Interviewer: The target is the Alr8555 protein from Nostocales: MKTLNWIDKSAWADGEWQQEPDRIEWVYLGFPCLIVRQDPGFLCGYVGIPPTHPYYGKDGTNNELRCIQVHGKITFSEASHQSNDPKAVCHQLLPITDNYWWIGFDCTHSEDISPIIVNIFNYRDATYKNLEFVKNQVEYLAQQLSTLKTE

The starting minibinder is: MTAKEPFYKLAKELRELVLQQDNKGEEDVQEIISLAKEFSDPDKVDFDDFDGVYSKIDRIVTIVKKSFPNNKEIQLKANQLYAIFYFIAR

Modelled complex:
């Protein structure tokens, strides 16, 4: 498991995000997994699938992708970014020839809140979706991808 | 209080911070000032036009990273504007 801290959070409110990395890469069920913090402070989660996977190359209009159960549904389905940008959707320890297709979700829904606006906007029912929550959702996504059938 | 009021306030604050900078005469920085002025005016922001507002916010964030790489206050303000927009739009 690799982690990267690239955001200066010194001006952010106190909270668990102060102790969380901004990028996490690991492998689960043979799939590369990724969590990335976006500039607005939200975490996003992703699973990479190989070219042999039935969902490889399927965009967000695919009916089976739309049935996947994950926080806020699938909102990302794209080829590997293959970049050194700390927000890039890829495994950055992987060779530049990474051929994975990445499927993911974000934490930008009405029940979510960003660390950088918690002191500005009092939204009683919204909660920060922390690293543990997003990691569990990424692994839940990977489980669903591992059991999918070709028909 | 709705998320729109904080949005207008953040936009005004961003504009005020940028106007204090030595590079405010640069074309890209003037674009931030103009967009932030637009966003501070409730009559000029159509939040139902998600793609239109998003593209302008993305433009602000992009210029801030390029023109203010070491100004943490301006970067935070631009990212706060970006974050609050998601609550308005979603």
């Amino acid at each position: 498991m690799k982690t990267l801290n690239w955001i200066d959070k010194s001006a952010w409110a106190d909270g668990e995000w102060q102790q969380e990395p901004d990028r996490i890469e690991w492998v689960y069920l043979g799939f590369p997994c990724l969590i990335v913090r976006q500039d607005p402070g939200f975490l996003c989660g992703y699973v990479g699938i190989p070219p042999t996977h039935p969902y490889y190359g399927k965009d967000g209009t695919n009916n089976e992708l739309r049935c996947i159960q994950v926080h806020g549904k699938i909102t990302f389905s794209e080829a590997s970014h293959q970049s050194n940008d700390p927000k890039a959707v890829c495994h950055q320890l992987l060779p530049i020839t990474d051929n994975y297709w990445w499927i993911g979700f974000d934490c930008t829904h009405s029940e979510d809140i960003s660390p950088i606006i918690v002191n500005i906007f009092n939204y009683r029912d919204a909660t920060y979706k922390n690293l543990e929550f997003v990691k569990n959702q990424v692994e839940y996504l990977a489980q669903q991808l591992s059991t999918l059938k070709t028909e | 209080m709705t998320a729109k009021e904080p949005f207008y306030k953040l936009a005004k604050e961003l504009r005020e911070l940028v106007l204090q900078q030595d590079n405010k005469g640069e074309e890209d920085v003037q674009e931030i000032i103009s967009l932030a002025k637009e966003f501070s005016d409730p009559d000029k922001v159509d939040f139902d036009d998600f793609d239109g507002v998003y593209s302008k916010i993305d433009r602000i964030v992009t210029i801030v990273k390029k023109s203010f790489p070491n100004n943490k206050e301006i970067q935070l303000k631009a990212n706060q504007l970006y974050a609050i927009f998601y609550f308005i739009a979603r």

Designer: All structures and binding effects here are computed, not measured.

Interviewer: What happens with Y86F+F87H+R90K?

Designer: It is predicted to be beneficial and becomes the parent sequence. On binder helix 4, Phe86 keeps the contact with target Thr108 but loses Phe42. His87 trades packing against target Tyr123 for a hydrogen bond to the Asp112 backbone, while terminal Lys90 loses arginine's bond to Thr108. With so much lost, the contacts don't readily explain the gain.

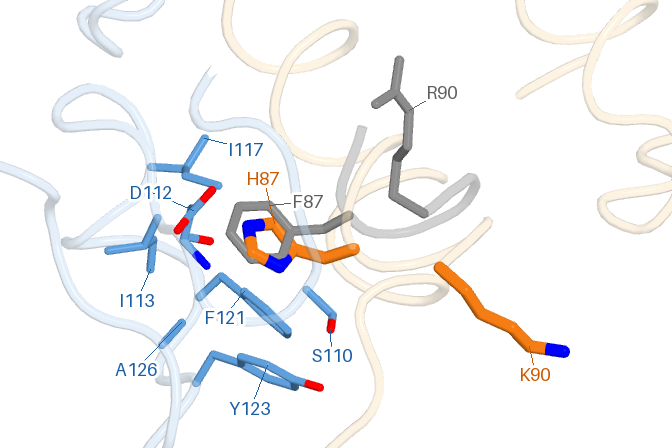
F87H+R90K near target Asp112, Phe121 and Tyr123, with old side chains gray, new ones orange and target residues blue. The close-ups each come from a single predicted structure, whose polar contacts are dashed; only those that persist from model to model count as bonds in the text.

Interviewer: And A3L+K65E?

Designer: That is predicted to be strongly deleterious. Leu3, on helix 1, adds target Tyr123 to its Phe121 contact. On helix 3, Glu65 replaces a salt bridge to target Asp39 with a like charge. Repulsion is a plausible cause, though the bulkier leucine may contribute.

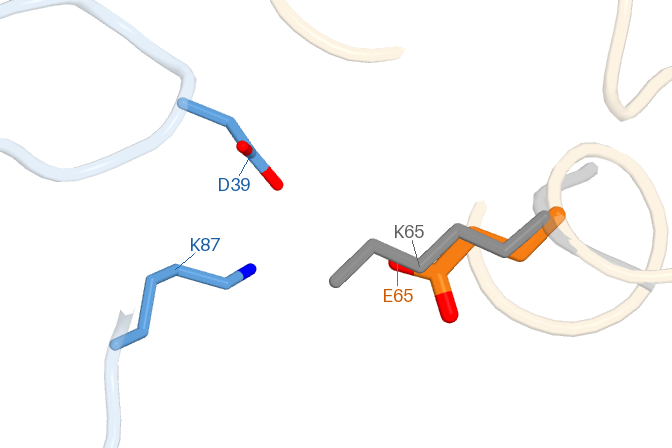
K65E with target Asp39 and Lys87.

Interviewer: How does T2V+P6S+N79R fare?

Designer: The prediction is strongly deleterious. Val2 loses a faint contact with target Phe121, and Ser6 only grazes the ring that proline rested against. Arg79, on helix 4, merely brushes target Ile116, and binder Lys65 loses its salt bridge. Both poorer packing and lost charge pairing could matter.

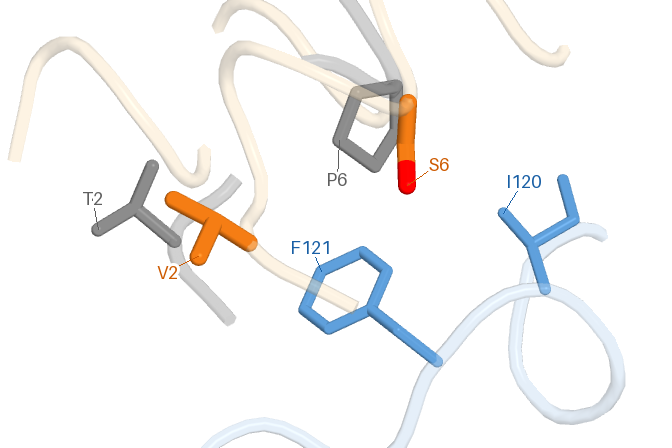
T2V+P6S beside target Ile120 and Phe121.

Interviewer: What about Q80W+I84W+H87V?

Designer: It is predicted to be strongly deleterious, with no reliable placement of the binder. In the parent sequence, Gln80 and His87 hydrogen-bond to the target backbone, and Ile84 sits against target Ile117 and Phe121. The edits remove those bonding groups, and the tryptophans probably overcrowd this face of helix 4.

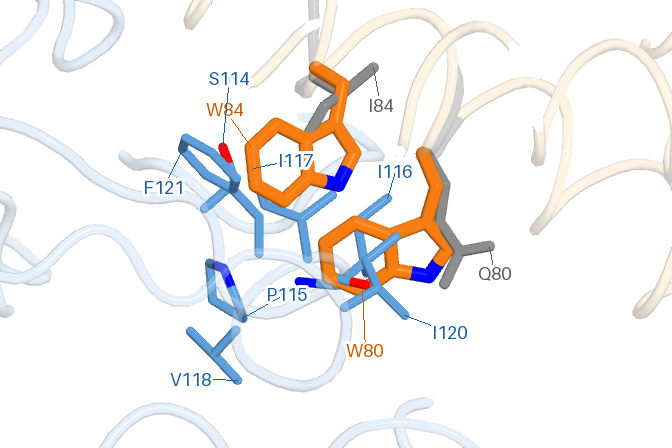
Q80W+I84W laid onto the parent sequence's pose, near target Ile116, Ile117, Ile120 and Phe121.

Interviewer: What does M1V+A3L+L10A do?

Designer: Its predicted effect is strongly deleterious. Val1 loses light contacts with target Ile120 and Phe121, and Ala10, on helix 1, no longer reaches Ile120. Leu3 again touches target Tyr123, and Lys90 gains a salt bridge to target Asp106. Thinner hydrophobic cover, or bulk at position 3, may outweigh those additions.

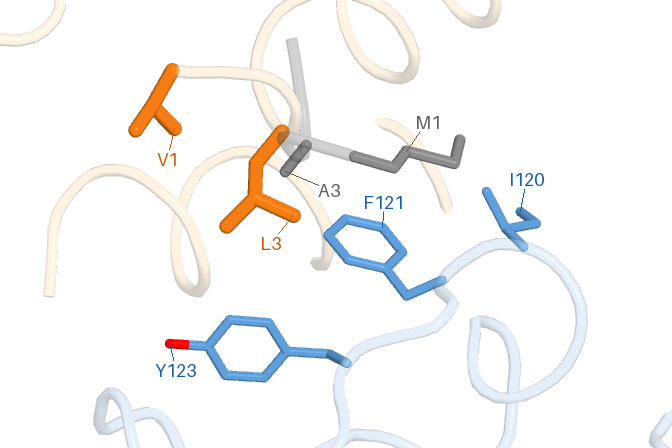
M1V+A3L with target Ile120, Phe121 and Tyr123.

Interviewer: And P6L+K72R?

Designer: It is predicted to be neutral, so the parent sequence stays. Leu6 reaches target Ile120 as well as Phe121, and Arg72, on helix 4, turns a glancing contact with target Asp8 into a salt bridge. Binder Ala83 loses target Ile116, however. New contacts need not bring a net gain.

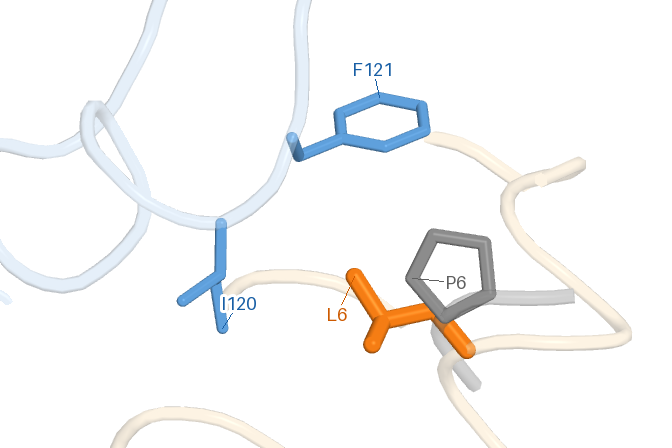
P6L beside target Ile120 and Phe121.

Interviewer: How about Y82M+I84T+K90R?

Designer: This variant is predicted to be beneficial and is carried forward. Where lysine had no stable partner, Arg90 forms a salt bridge with target Asp106, hydrogen-bonds to Thr108 and lies against His109. Met82 keeps the contact with target Pro40, while Thr84 loosens the packing against Ile117 and Phe121. Arginine's broad, hydrogen-bonding tip is a likely contributor, though its effect isn't isolated.

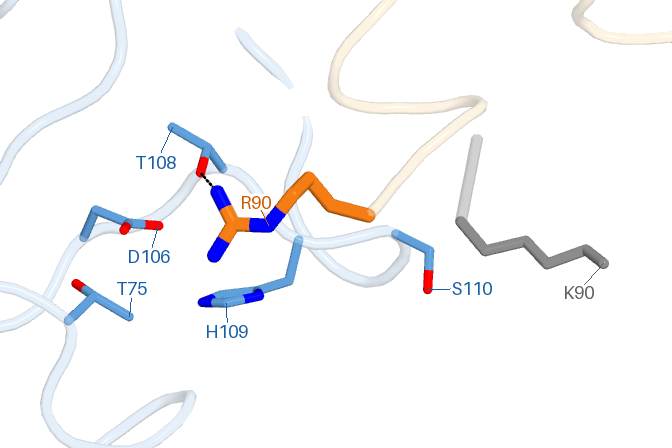
K90R with target Asp106, Thr108 and His109.

Interviewer: What comes of L10Y+R90V?

Designer: It is predicted to be strongly deleterious. Tyr10 meets target Ile120 as leucine did, but short, uncharged Val90 only skims Thr108, losing the salt bridge and hydrogen bond. That fits a role for Arg90, although tyrosine may also disturb the site, since binder Gln80 loses its contact with Ile120.

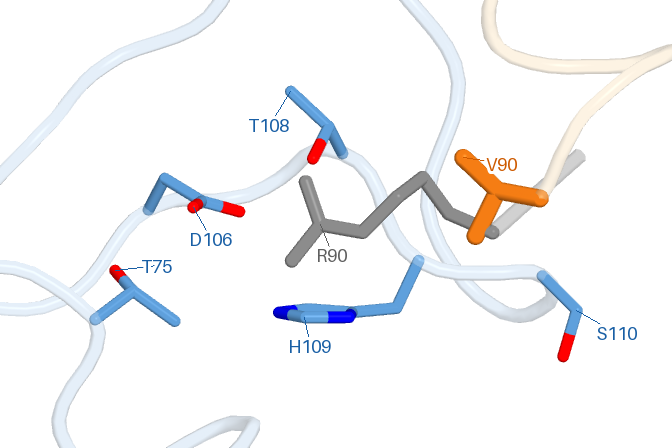
R90V with target Asp106, Thr108 and His109.

Interviewer: And L76A+F86Y?

Designer: The pair is computed to be strongly deleterious. On helix 4, Ala76 hardly reaches target Ile116, which leucine covered. Tyr86 retains target Phe42 and Thr108, but binder Met82 and Ala83 lose packing. The helix may sit less snugly because of either edit.

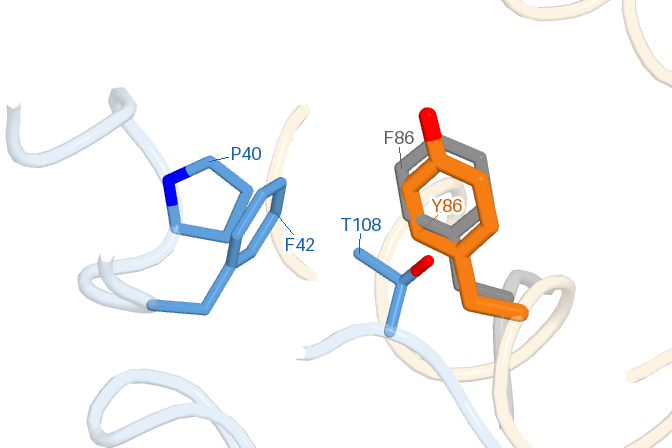
F86Y near target Pro40, Phe42 and Thr108.

Interviewer: Where does Q80Y+M82I land?

Designer: It is strongly deleterious in the predictions. Tyr80 still touches target Ile116 and Ile120, but loses Ile117 and glutamine's hydrogen bond to the Ile116 backbone. Branched Ile82 scarcely meets target Pro40. As with tryptophan, an aromatic ring at position 80 seems a poor substitute for a slim amide.

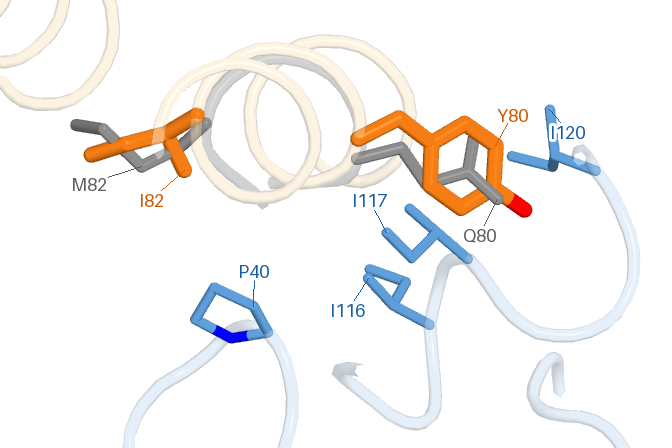
Q80Y+M82I with target Pro40, Ile116, Ile117 and Ile120.

Interviewer: What about P6A+H87F?

Designer: That is predicted to be beneficial, giving a new parent sequence. Phe87 gives up histidine's hydrogen bonds to the backbone of target Ser110 and Asp112, and nestles among Ile113, Phe121, Tyr123 and Arg124. Ala6 keeps the Phe121 contact, and binder Met1 gains a backbone hydrogen bond with target Asn122. Fuller nonpolar packing could help, as could alanine's preference for helices.

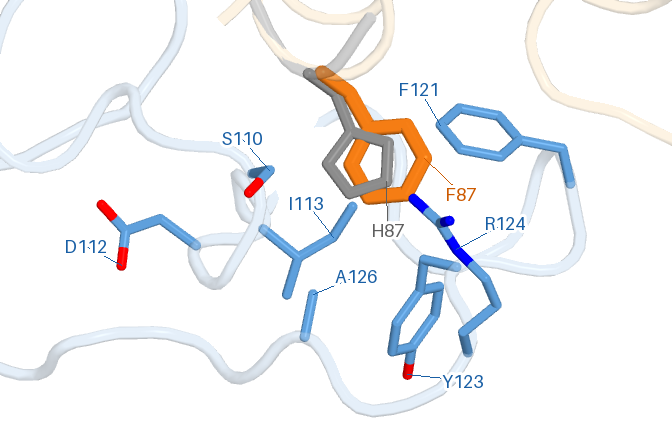
H87F among target Ile113, Phe121, Tyr123 and Arg124.

Interviewer: How does F86N+R90G do?

Designer: The prediction is deleterious. Small, polar Asn86 loses the ring's contacts with target Phe42 and Thr108. Gly90 has no side chain to bond with target Asp106, Thr108 or His109. Together these losses probably loosen the binder's C-terminal end.

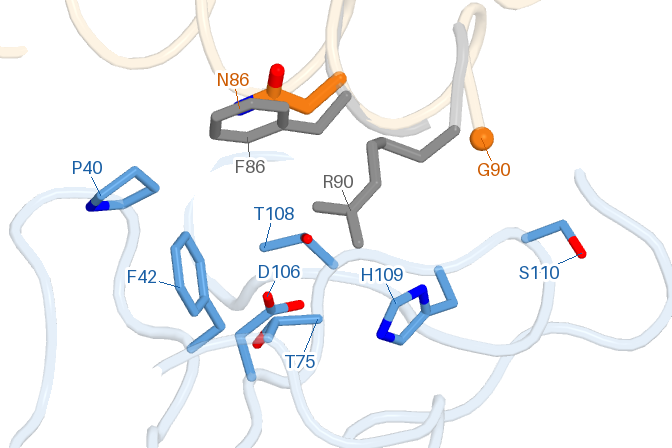
F86N+R90G near target Phe42, Asp106, Thr108 and His109.

Interviewer: And Q75K+M82L+F86L?

Designer: It is predicted to be neutral and isn't kept. Binder position 75 has no lasting target contact either way. Leu82 preserves packing against target Pro40, and Leu86 against Phe42 and Thr108, suggesting that these sites accept different hydrophobic shapes.

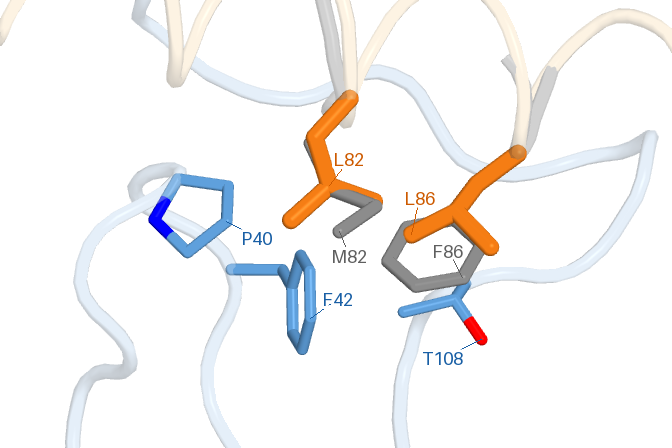
M82L+F86L with target Pro40, Phe42 and Thr108.

Interviewer: What happens with A3L+L76P+N79V?

Designer: A strongly deleterious effect is predicted, and the binder's position becomes uncertain. Previously, Ala3, Leu76 and Asn79 touched target Phe121, Ile116 and Asp39, respectively. Proline may disrupt helix 4, and valine also suits helices poorly, but Leu3 could share the blame.

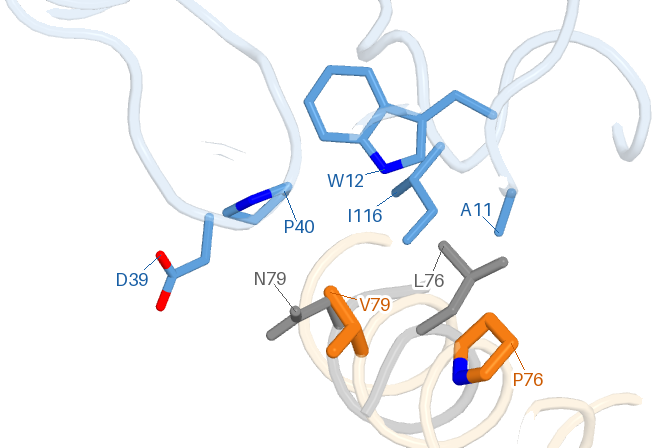
L76P+N79V near target Ala11, Asp39 and Ile116.

Interviewer: What does T2I+A3L+L76M give?

Designer: It is predicted to be strongly deleterious. Leu3 adds target Tyr123 and Met76 adds target Ala11, but Ile2 slips off Phe121 and binder Met1 loses its bond to Asn122. Every variant containing A3L has fared badly, so bulk there may displace the N-terminus, though that edit never appears alone.

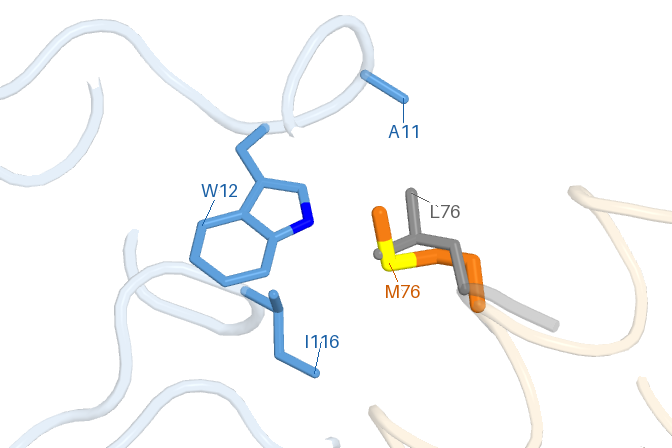
L76M with target Ala11, Trp12 and Ile116.

Interviewer: And T2I+K65L+A83S?

Designer: That combination is predicted to be deleterious. Position 2 still grazes target Phe121, while Leu65 forfeits the salt bridge to Asp39. Ser83 gains a hydrogen bond to target Ser114 but loses Phe42, and binder Met82 leaves Pro40. The new bond apparently fails to repay those losses.

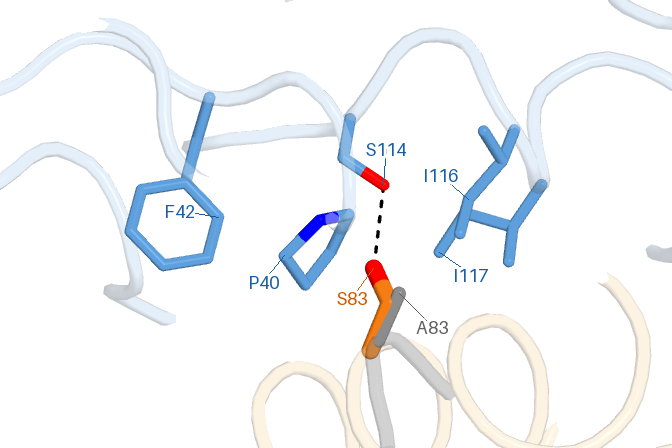
A83S among target Phe42, Ser114, Ile116 and Ile117.

Interviewer: Which design ranks highest overall?

Designer: The parent sequence established by P6A+H87F, which is predicted to be far better than the start and has a confidently modelled interface. With Phe87 and Arg90 back in place, its net edits are P6A+Y82M+I84T+Y86F: MTAKEAFYKLAKELRELVLQQDNKGEEDVQEIISLAKEFSDPDKVDFDDFDGVYSKIDRIVTIVKKSFPNNKEIQLKANQLMATFFFIAR

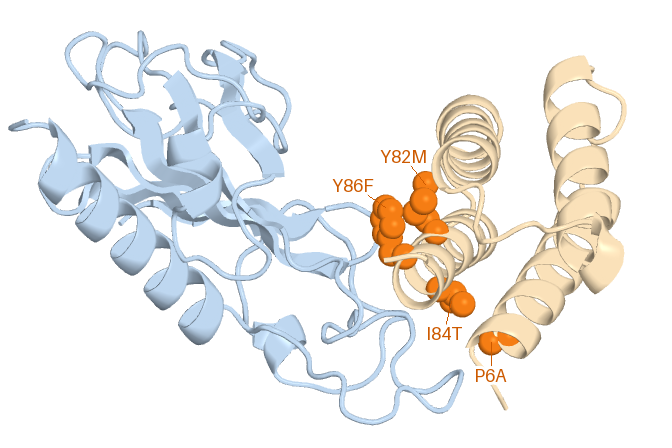
The final complex, with the target pale blue, the binder pale orange and side chains that differ from the start as orange spheres.

Interviewer: What does this target want from a binder?

Designer: The predictions favor hydrophobic cover for target Ile116, Ile117, Ile120 and Phe121. Binder helix 4 supplies Leu76, small Ala83 and aromatic Phe87, supported by Ala3, Ala6 and Leu10 on helix 1. Positions 82 and 86 suit nonpolar side chains, including leucine. The favored polar links are binder Gln80 to the target's Ile116 backbone, Lys65 to target Asp39, and Arg90 to target Asp106 and Thr108.

The predictions argue against bulk at binder position 3, aromatics at 80, alanine or proline at 76, and removing the positive charge at 65 or 90. Because the edits came in groups, each of these preferences remains an inference.